The target was Protein containing DUF891.

Target sequence: MIREIISYKRNFVDFYNSQDDKIQRKIEYVLDLVRYEKRVPKKFYKLLKNTDGIYEVIVITTFKSIRILGFQDKGNLVVLTNSFIKKTQKTPRKEIKLAEKLKKEYLKEKNG

Starting binder sequence: ISGKMRIALYAALTALRFLRNAVRRRLERLRGKISSEEVDRLLAESERFFSRVESRIDSLIAQ

The two are predicted to dock like this:
């Protein structure tokens, strides 16, 4: 394992719990790629341009396209912040802003 | 509690949520091998256990 994954606050875990078993397993599969693969293909995990270091985990299923936002912290840590079902080509600005807000709160808590 | 401790509790909550579903999936595989009534009892016990632990973690986070 080369990256550890946690979540900060409840947005991701509540989203994950609301999904059916097949979707939960697919989320877990993609998160395992992030944990174990030295190079994760951008179709699964990518940095969002013009953001404050927000990464997007991409989970494609038959009926919905799921995005999990997060950021990287030192010690090879990936911190998940919030998740949503993508309905347009662009990641909604409100979700990016929430992820950036949660990143700032996390860093303030960690360093305070 | 400290901010660092709250973050560690969120990390524990994350791990528990994945473990809870993994246990549920393994218990579901027992259907047909033992009675469905016994599987449902085991699922209910597992759910109560994880709910209690997660609730205690939530309580500590709120402090």
């Amino acid at each position: 394992m080369i990256r550890e994954i946690i979540s900060y606050k409840r947005n991701f875990v509540d989203f994950y719990n609301s999904q059916d078993d097949k979707i939960q397993r697919k989320i877990e599969y993609v998160l395992d790629l992030v944990r174990y693969e030295k190079r994760v293909p951008k179709k699964f995990y990518k940095l969002l341009k013009n953001t404050d270091g927000i990464y997007e985990v991409i989970v494609i299923t038959t009926f919905k396209s799921i995005r999990i936002l997060g950021f990287q912290d030192k010690g090879n840590l990936v911190v998940l912040t919030n998740s949503f079902i993508k309905k347009t080509q662009k990641t909604p600005r409100k979700e990016i802003k929430l992820a950036e807000k949660l990143k700032k709160e996390y860093l303030k808590e960690k360093n305070g | 509690i400290s901010g660092k401790m709250r973050i560690a509790l969120y990390a524990a909550l994350t791990a528990l949520r994945f473990l809870r579903n993994a246990v549920r999936r393994r218990l579901e595989r027992l259907r047909g091998k033992i009675s469905s009534e016994e599987v449902d009892r085991l699922l209910a016990e597992s759910e109560r256990f994880f709910s209690r632990v997660e609730s205690r973690i939530d309580s500590l986070i709120a402090q």

All structures and binding effects described here were computed, and would need experiments to confirm them.

## Variant 1: I7L+F18D

Benchmarked against the starting design, the first incumbent, I7L+F18D ranked far lower for predicted binding. On the binder's first helix, I7 had rested against target Y8, Y106, E109 and K110, and F18 against target F12, Y16, E28 and L31. The variant could not be placed reliably on the target. Aspartate would bring a negative charge into a largely hydrophobic patch beside target E28, a plausible cause, although its effect could not be separated from that of the leucine.

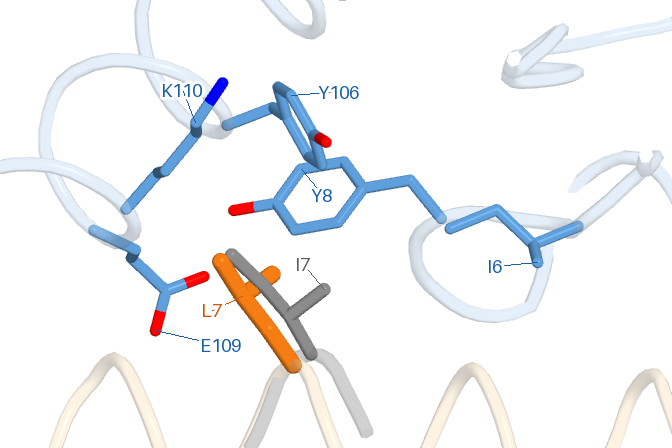
I7L is shown with the old side chain in gray, the new one in orange, and target I6, Y8, Y106, E109 and K110 in blue. These views use one predicted model apiece and draw its polar contacts as dashes; a bond that most other predictions lack is treated as absent in the text.

## Variant 2: D58W

Checked in silico, D58W looked like a downgrade. D58, on the binder's second helix, had formed a salt bridge with target R10. Tryptophan still lay against that arginine but offered no opposite charge, which suggested that the pairing was worth more than contact with a large ring.

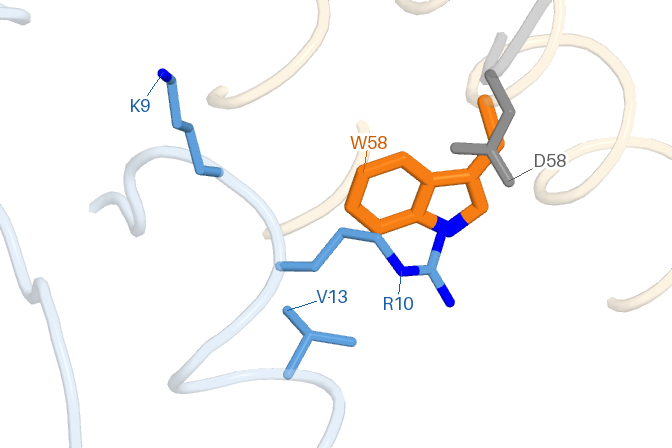
D58W is shown with target K9, R10 and V13.

## Variant 3: L13F+N21D

The binder was altered by L13F+N21D, and its predicted grip loosened greatly. On the first helix, L13 had only grazed target R10, while N21 had lain against target Y16 and hydrogen-bonded to it and Q24. No dependable model of the new complex emerged. Either the added bulk at position 13 or a negative charge near target E28 could have been responsible.

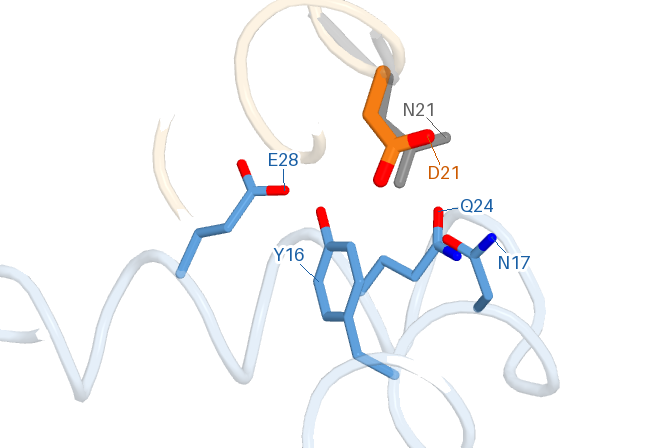
N21D is shown with target Y16, N17, Q24 and E28, with the variant laid onto the earlier design's pose.

## Variant 4: F18M

Compared with the incumbent, F18M ranked lower for predicted binding. Methionine kept the contacts with target Y16, E28 and L31 but lost the one with F12. Binder N21 also lost its hydrogen bond to target Q24, and binder R25 its salt bridge to target D21. A flexible hydrophobic chain was apparently only a partial substitute for the flat, rigid ring.

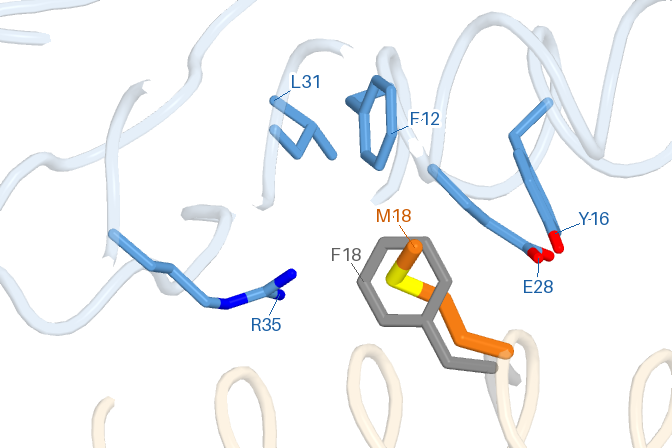
F18M is shown among target F12, Y16, E28, L31 and R35.

## Variant 5: F18S+R24A

In the calculations, F18S+R24A emerged as a severe downgrade. Serine removed the ring that had met target F12, Y16, E28 and L31, and alanine, farther along the first helix, removed a salt bridge to target D21. The bound arrangement became uncertain. A small polar side chain would probably cover the hydrophobic patch poorly, but both losses may have contributed.

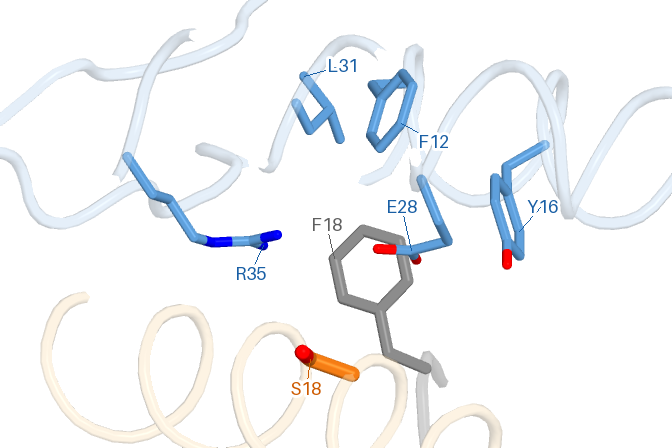
F18S is shown with target F12, Y16, E28, L31 and R35.

## Variant 6: N21A

The change N21A tightened the binder's predicted grip, and this variant became the incumbent. Alanine gave up the hydrogen bonds to target Y16 and Q24 but stayed in contact with Y16, while binder R24 gained a hydrogen bond to Q24.

An interfacial hydrogen bond must repay the cost of taking its partners out of water, and those of the asparagine may have yielded little net benefit. Alanine also favors a helix more strongly. Either effect, or the new bond from R24, could explain the gain.

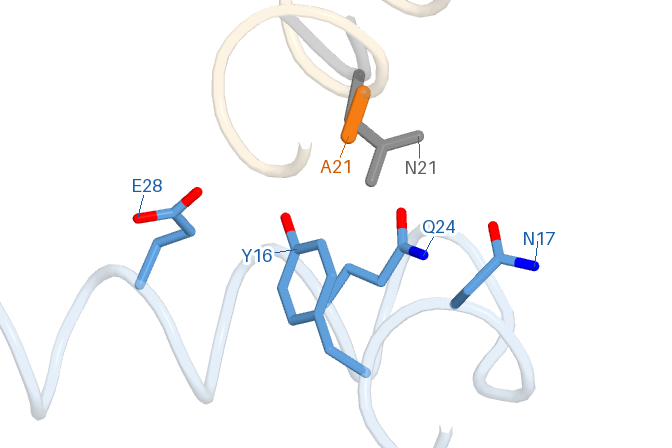
N21A is shown beside target Y16, N17, Q24 and E28.

## Variant 7: A11G+R25M

Set against the incumbent, now carrying N21A, A11G+R25M ranked lower for predicted binding. A11, on the binder's first helix, had sat against target I6, whereas glycine only skimmed I6 and S7. Binder R25 had contacted target D21 and R25 in this incumbent, and methionine kept those neighbors and added Q24. The lost methyl group, glycine's flexibility and the removal of a positive charge near target D21 were all possible costs.

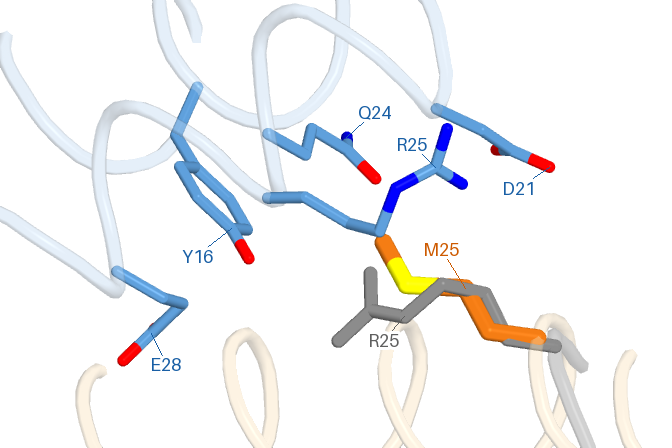
R25M is shown with target Y16, D21, Q24, R25 and E28.

## Variant 8: Y10A+A11S

When modelled, Y10A+A11S looked like a major step down. Y10, on the binder's first helix, had leaned on target Y8 and K9, and A11 on target I6. The variant gave no trustworthy complex to inspect. Alanine removed a broad aromatic surface and serine put a hydroxyl where a methyl had met a hydrophobic partner, so either could have hurt.

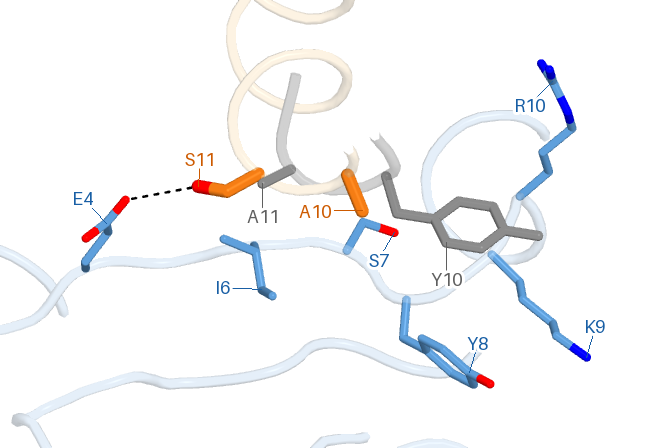
Y10A+A11S is shown with target E4, I6, S7, Y8, K9 and R10.

## Variant 9: Y10N

With Y10N alone, the binder's predicted hold weakened sharply. The ring that had covered target Y8 and K9 was gone, and no reliable binding position was found. Asparagine is short, polar and a poor helix former. This single change suggested that position 10 needed a larger surface to lay against the target's tyrosine and the hydrocarbon stem of its lysine.

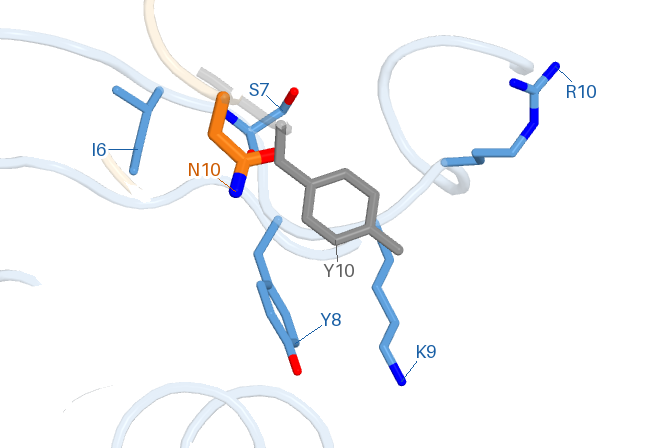
Y10N is shown with target I6, S7, Y8, K9 and R10.

## Variant 10: G3I+R24P

Relative to the incumbent, G3I+R24P ranked far lower for computed binding. G3, near the start of the binder's first helix, had scarcely reached target E109, while R24 had made a salt bridge to target D21 and a hydrogen bond to Q24. The new complex could not be modelled with confidence. Proline can supply neither interaction and tends to disrupt helices, making it the likelier culprit, though the changes were not tested separately.

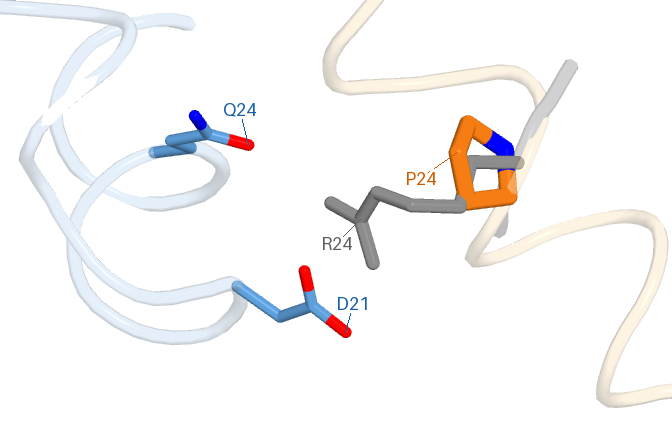
R24P is shown near target D21 and Q24, with the variant superimposed on the earlier design's pose.

## Variant 11: Y10F+R17L

Evaluated in silico, Y10F+R17L looked like a large upgrade, and both changes joined N21A in the incumbent. Phenylalanine preserved the contacts with target Y8 and K9. R17, midway along the binder's first helix, had touched target V13, Y16 and N17 while holding its positive charge close to target R10. Leucine instead nestled against target F12, V13 and Y16, and binder A21 lost contact with Y16.

Leucine plausibly relieved charge repulsion and extended the hydrophobic cluster around binder F18. This comparison alone, however, could not divide the credit between the changes.

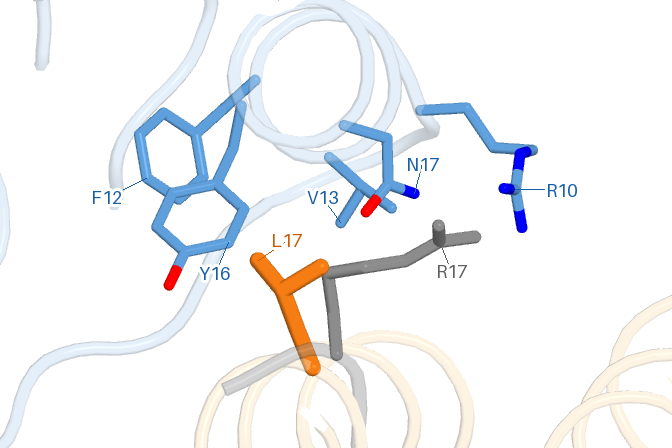
R17L is shown among target R10, F12, V13, Y16 and N17.

## Variant 12: K4N+L13H

Altering the binder by K4N+L13H greatly loosened its predicted grip. K4, early in the first helix, had lain along target K110, whereas asparagine only brushed E109 and K110. Histidine engaged the target more than L13 had, hydrogen-bonding to R10 and touching V13. Elsewhere, binder I7 lost contact with target Y8, binder T14 a hydrogen bond to target S7, and binder R25 its salt bridge to target D21. The local gain seemed to be outweighed by a poorer fit along the helix.

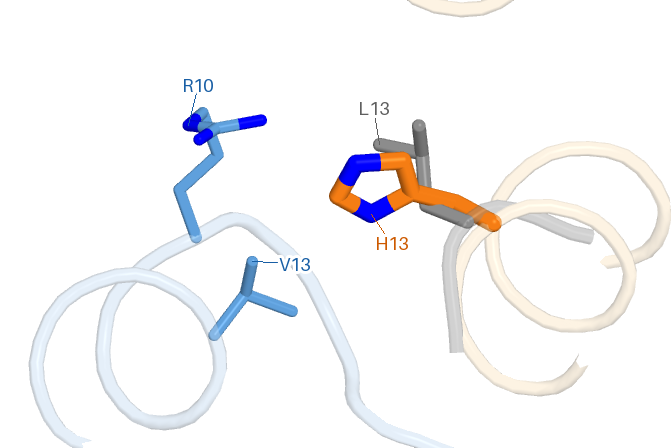
L13H is shown with target R10 and V13.

## Variant 13: F10I+R25Y

Benchmarked against the incumbent, F10I+R25Y ranked far lower for predicted binding. Isoleucine met target I6 in place of Y8 and K9. Tyrosine stayed against target R25 but lacked the salt bridges that binder R25 had made to target D21 and E28. Binder K4 and I7 also parted from target K110 and Y8, respectively, and binder R6 lost its salt bridge to target E109. Together the changes appeared to unsettle both ends of the interface.

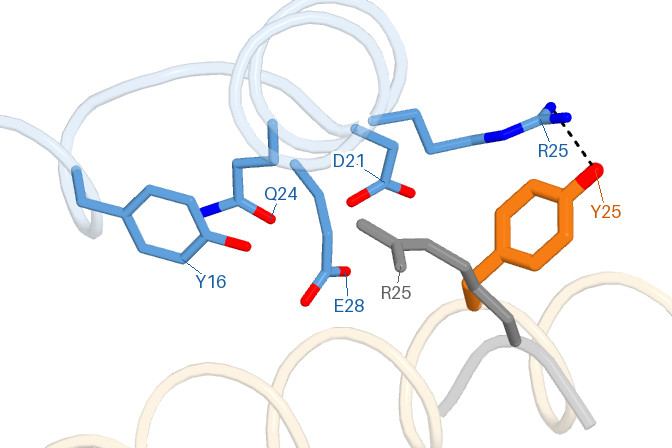
R25Y is shown with target Y16, D21, Q24, R25 and E28.

## Variant 14: F10Y

In the calculations, F10Y made no appreciable difference, and the incumbent kept F10. Either ring rested on target Y8 and K9, so the hydroxyl appeared dispensable. Because this reversal left L17 in place, it also indicated that R17L accounted for the large predicted gain in variant 11.

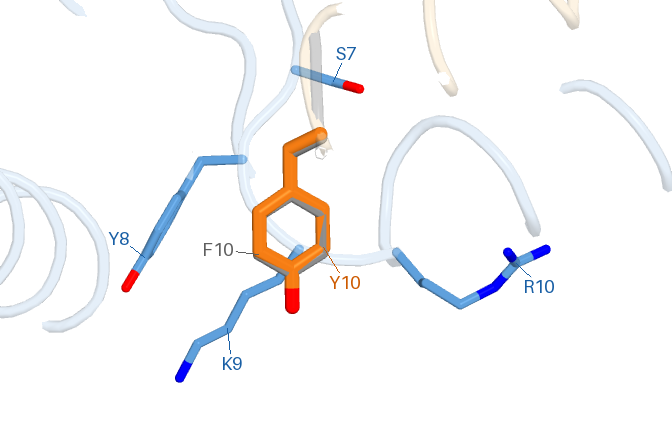
F10Y is shown beside target S7, Y8, K9 and R10.

## Variant 15: G3D

The binder was altered by G3D, and its modelled grip loosened. Where glycine had hardly touched target E109, aspartate pressed against it, bringing negative charges together. Binder K4 also lost its contact with target K110. Repulsion probably outweighed any benefit from the closer contact.

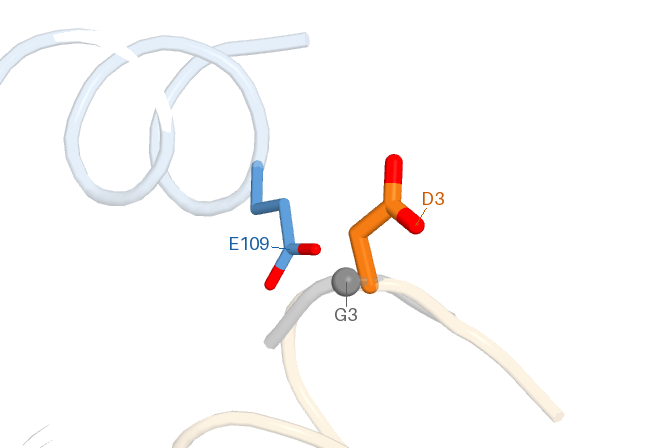
G3D is shown next to target E109.

## Variant 16: R25Y

Compared with the incumbent, R25Y alone ranked lower for predicted binding. Tyrosine remained against target R25 and removed the like-charge pairing there, but forfeited the salt bridges to target D21 and E28. Binder F18 exchanged target Y16 for R35, and binder L13 gained contact with target R10. Attraction to the acidic residues seemed to matter more than repulsion from the target's arginine. The steeper fall in variant 13 implied that F10I had carried a cost of its own.

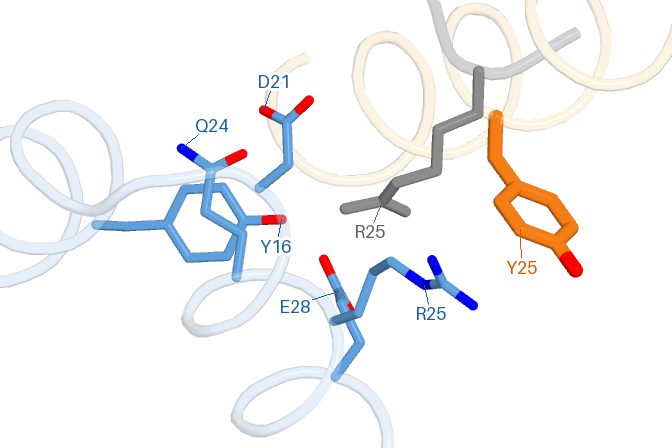
R25Y is shown among target Y16, D21, Q24, R25 and E28.

## Variant 17: R25K+D58L

Checked computationally, R25K+D58L looked like a downgrade. Lysine kept the positive charge yet lost the salt bridges to target D21 and E28, and only grazed target R25. Leucine touched target R10 without the charge pairing of aspartate. Binder F18 again traded target Y16 for R35, and binder L13 met target V13. Arginine's reach and branched tip may have mattered at position 25, although the loss of D58 could itself explain the decline.

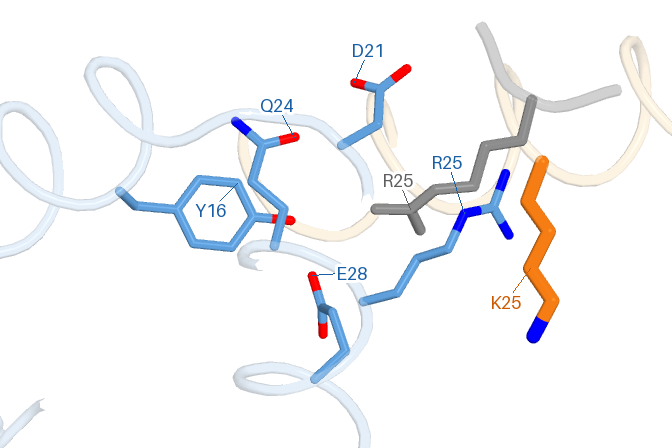
R25K is shown with target Y16, D21, Q24, R25 and E28.

## Variant 18: F18W+R25M

With F18W+R25M, the binder's predicted hold became much weaker. Tryptophan retained target F12, E28 and L31 but lost Y16. Methionine touched target R25 without bridging to D21 or E28, while binder L13 gained contact with target R10. The larger ring may have fitted the patch poorly, but its effect was entangled with the loss of charge.

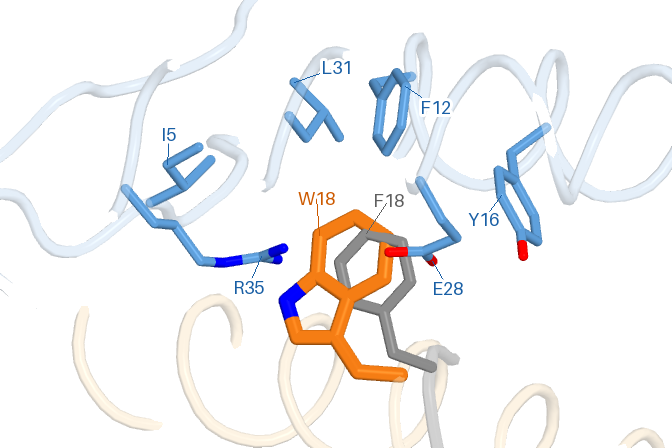
F18W is shown among target I5, F12, Y16, E28, L31 and R35.

## Variant 19: F18L

Set against the incumbent, F18L ranked far lower for predicted binding. Leucine lost the contacts with target F12, Y16, E28 and L31 and merely brushed R35. Binder R25 lost its salt bridge to target D21 and its charge's proximity to target R25, while binder L13 gained contact with target R10. Hydrophobicity alone was apparently insufficient. Leucine probably lacked the reach of phenylalanine, which the longer methionine had partly supplied in an earlier background.

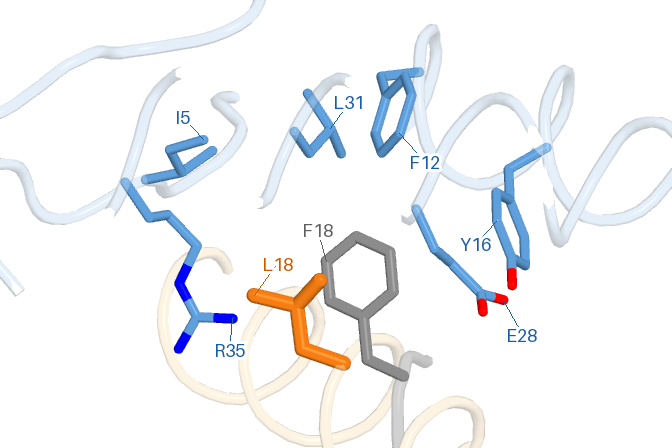
F18L is shown with target I5, F12, Y16, E28, L31 and R35.

## The final design

The best design was variant 11, which carried Y10F+R17L+N21A and ranked far above the start for predicted binding.

Final binder sequence: ISGKMRIALFAALTALLFLRAAVRRRLERLRGKISSEEVDRLLAESERFFSRVESRIDSLIAQ

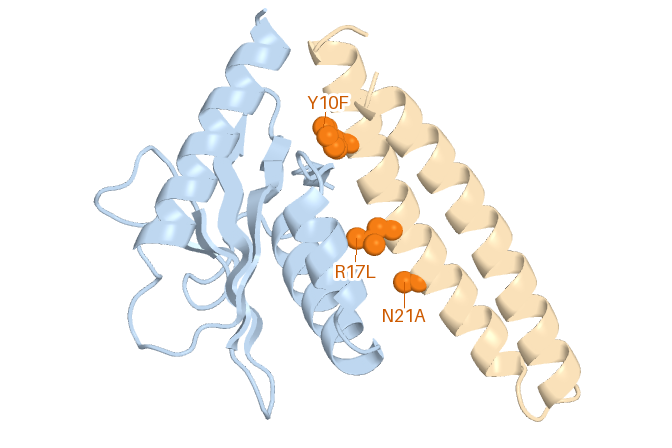
The whole final complex is shown with the target in pale blue, the binder in pale orange, and the side chains that differ from the start as orange spheres.

## What the target wanted from a binder

The predictions favored a helix with a closely fitted hydrophobic center. Binder L17 covered target F12, V13 and Y16, and binder F18 met target F12, Y16, E28 and L31, outperforming both methionine and leucine. Position 10 called for an aromatic ring, phenylalanine or tyrosine, against target Y8 and K9. At position 21, small, helix-forming alanine was preferred to asparagine.

Around this center, the models favored complementary charges: binder R25 with target D21 and E28, and binder D58 with target R10. Binder R24 also paired with target D21, and binder R6 with target E109. Binder K4, I7 and A11 added packing, and T14 hydrogen-bonded to target S7, but none of these supporting positions from R24 onward in this account was changed alone, so their individual worth remained uncertain.

The predictions argued against replacing F18, removing the ring at position 10, giving up the salt bridges at positions 25 and 58, or placing an acid beside target E109. Glycine or proline introduced within the helix appeared only in lower-ranked pairs of changes, and would be best avoided on general structural grounds.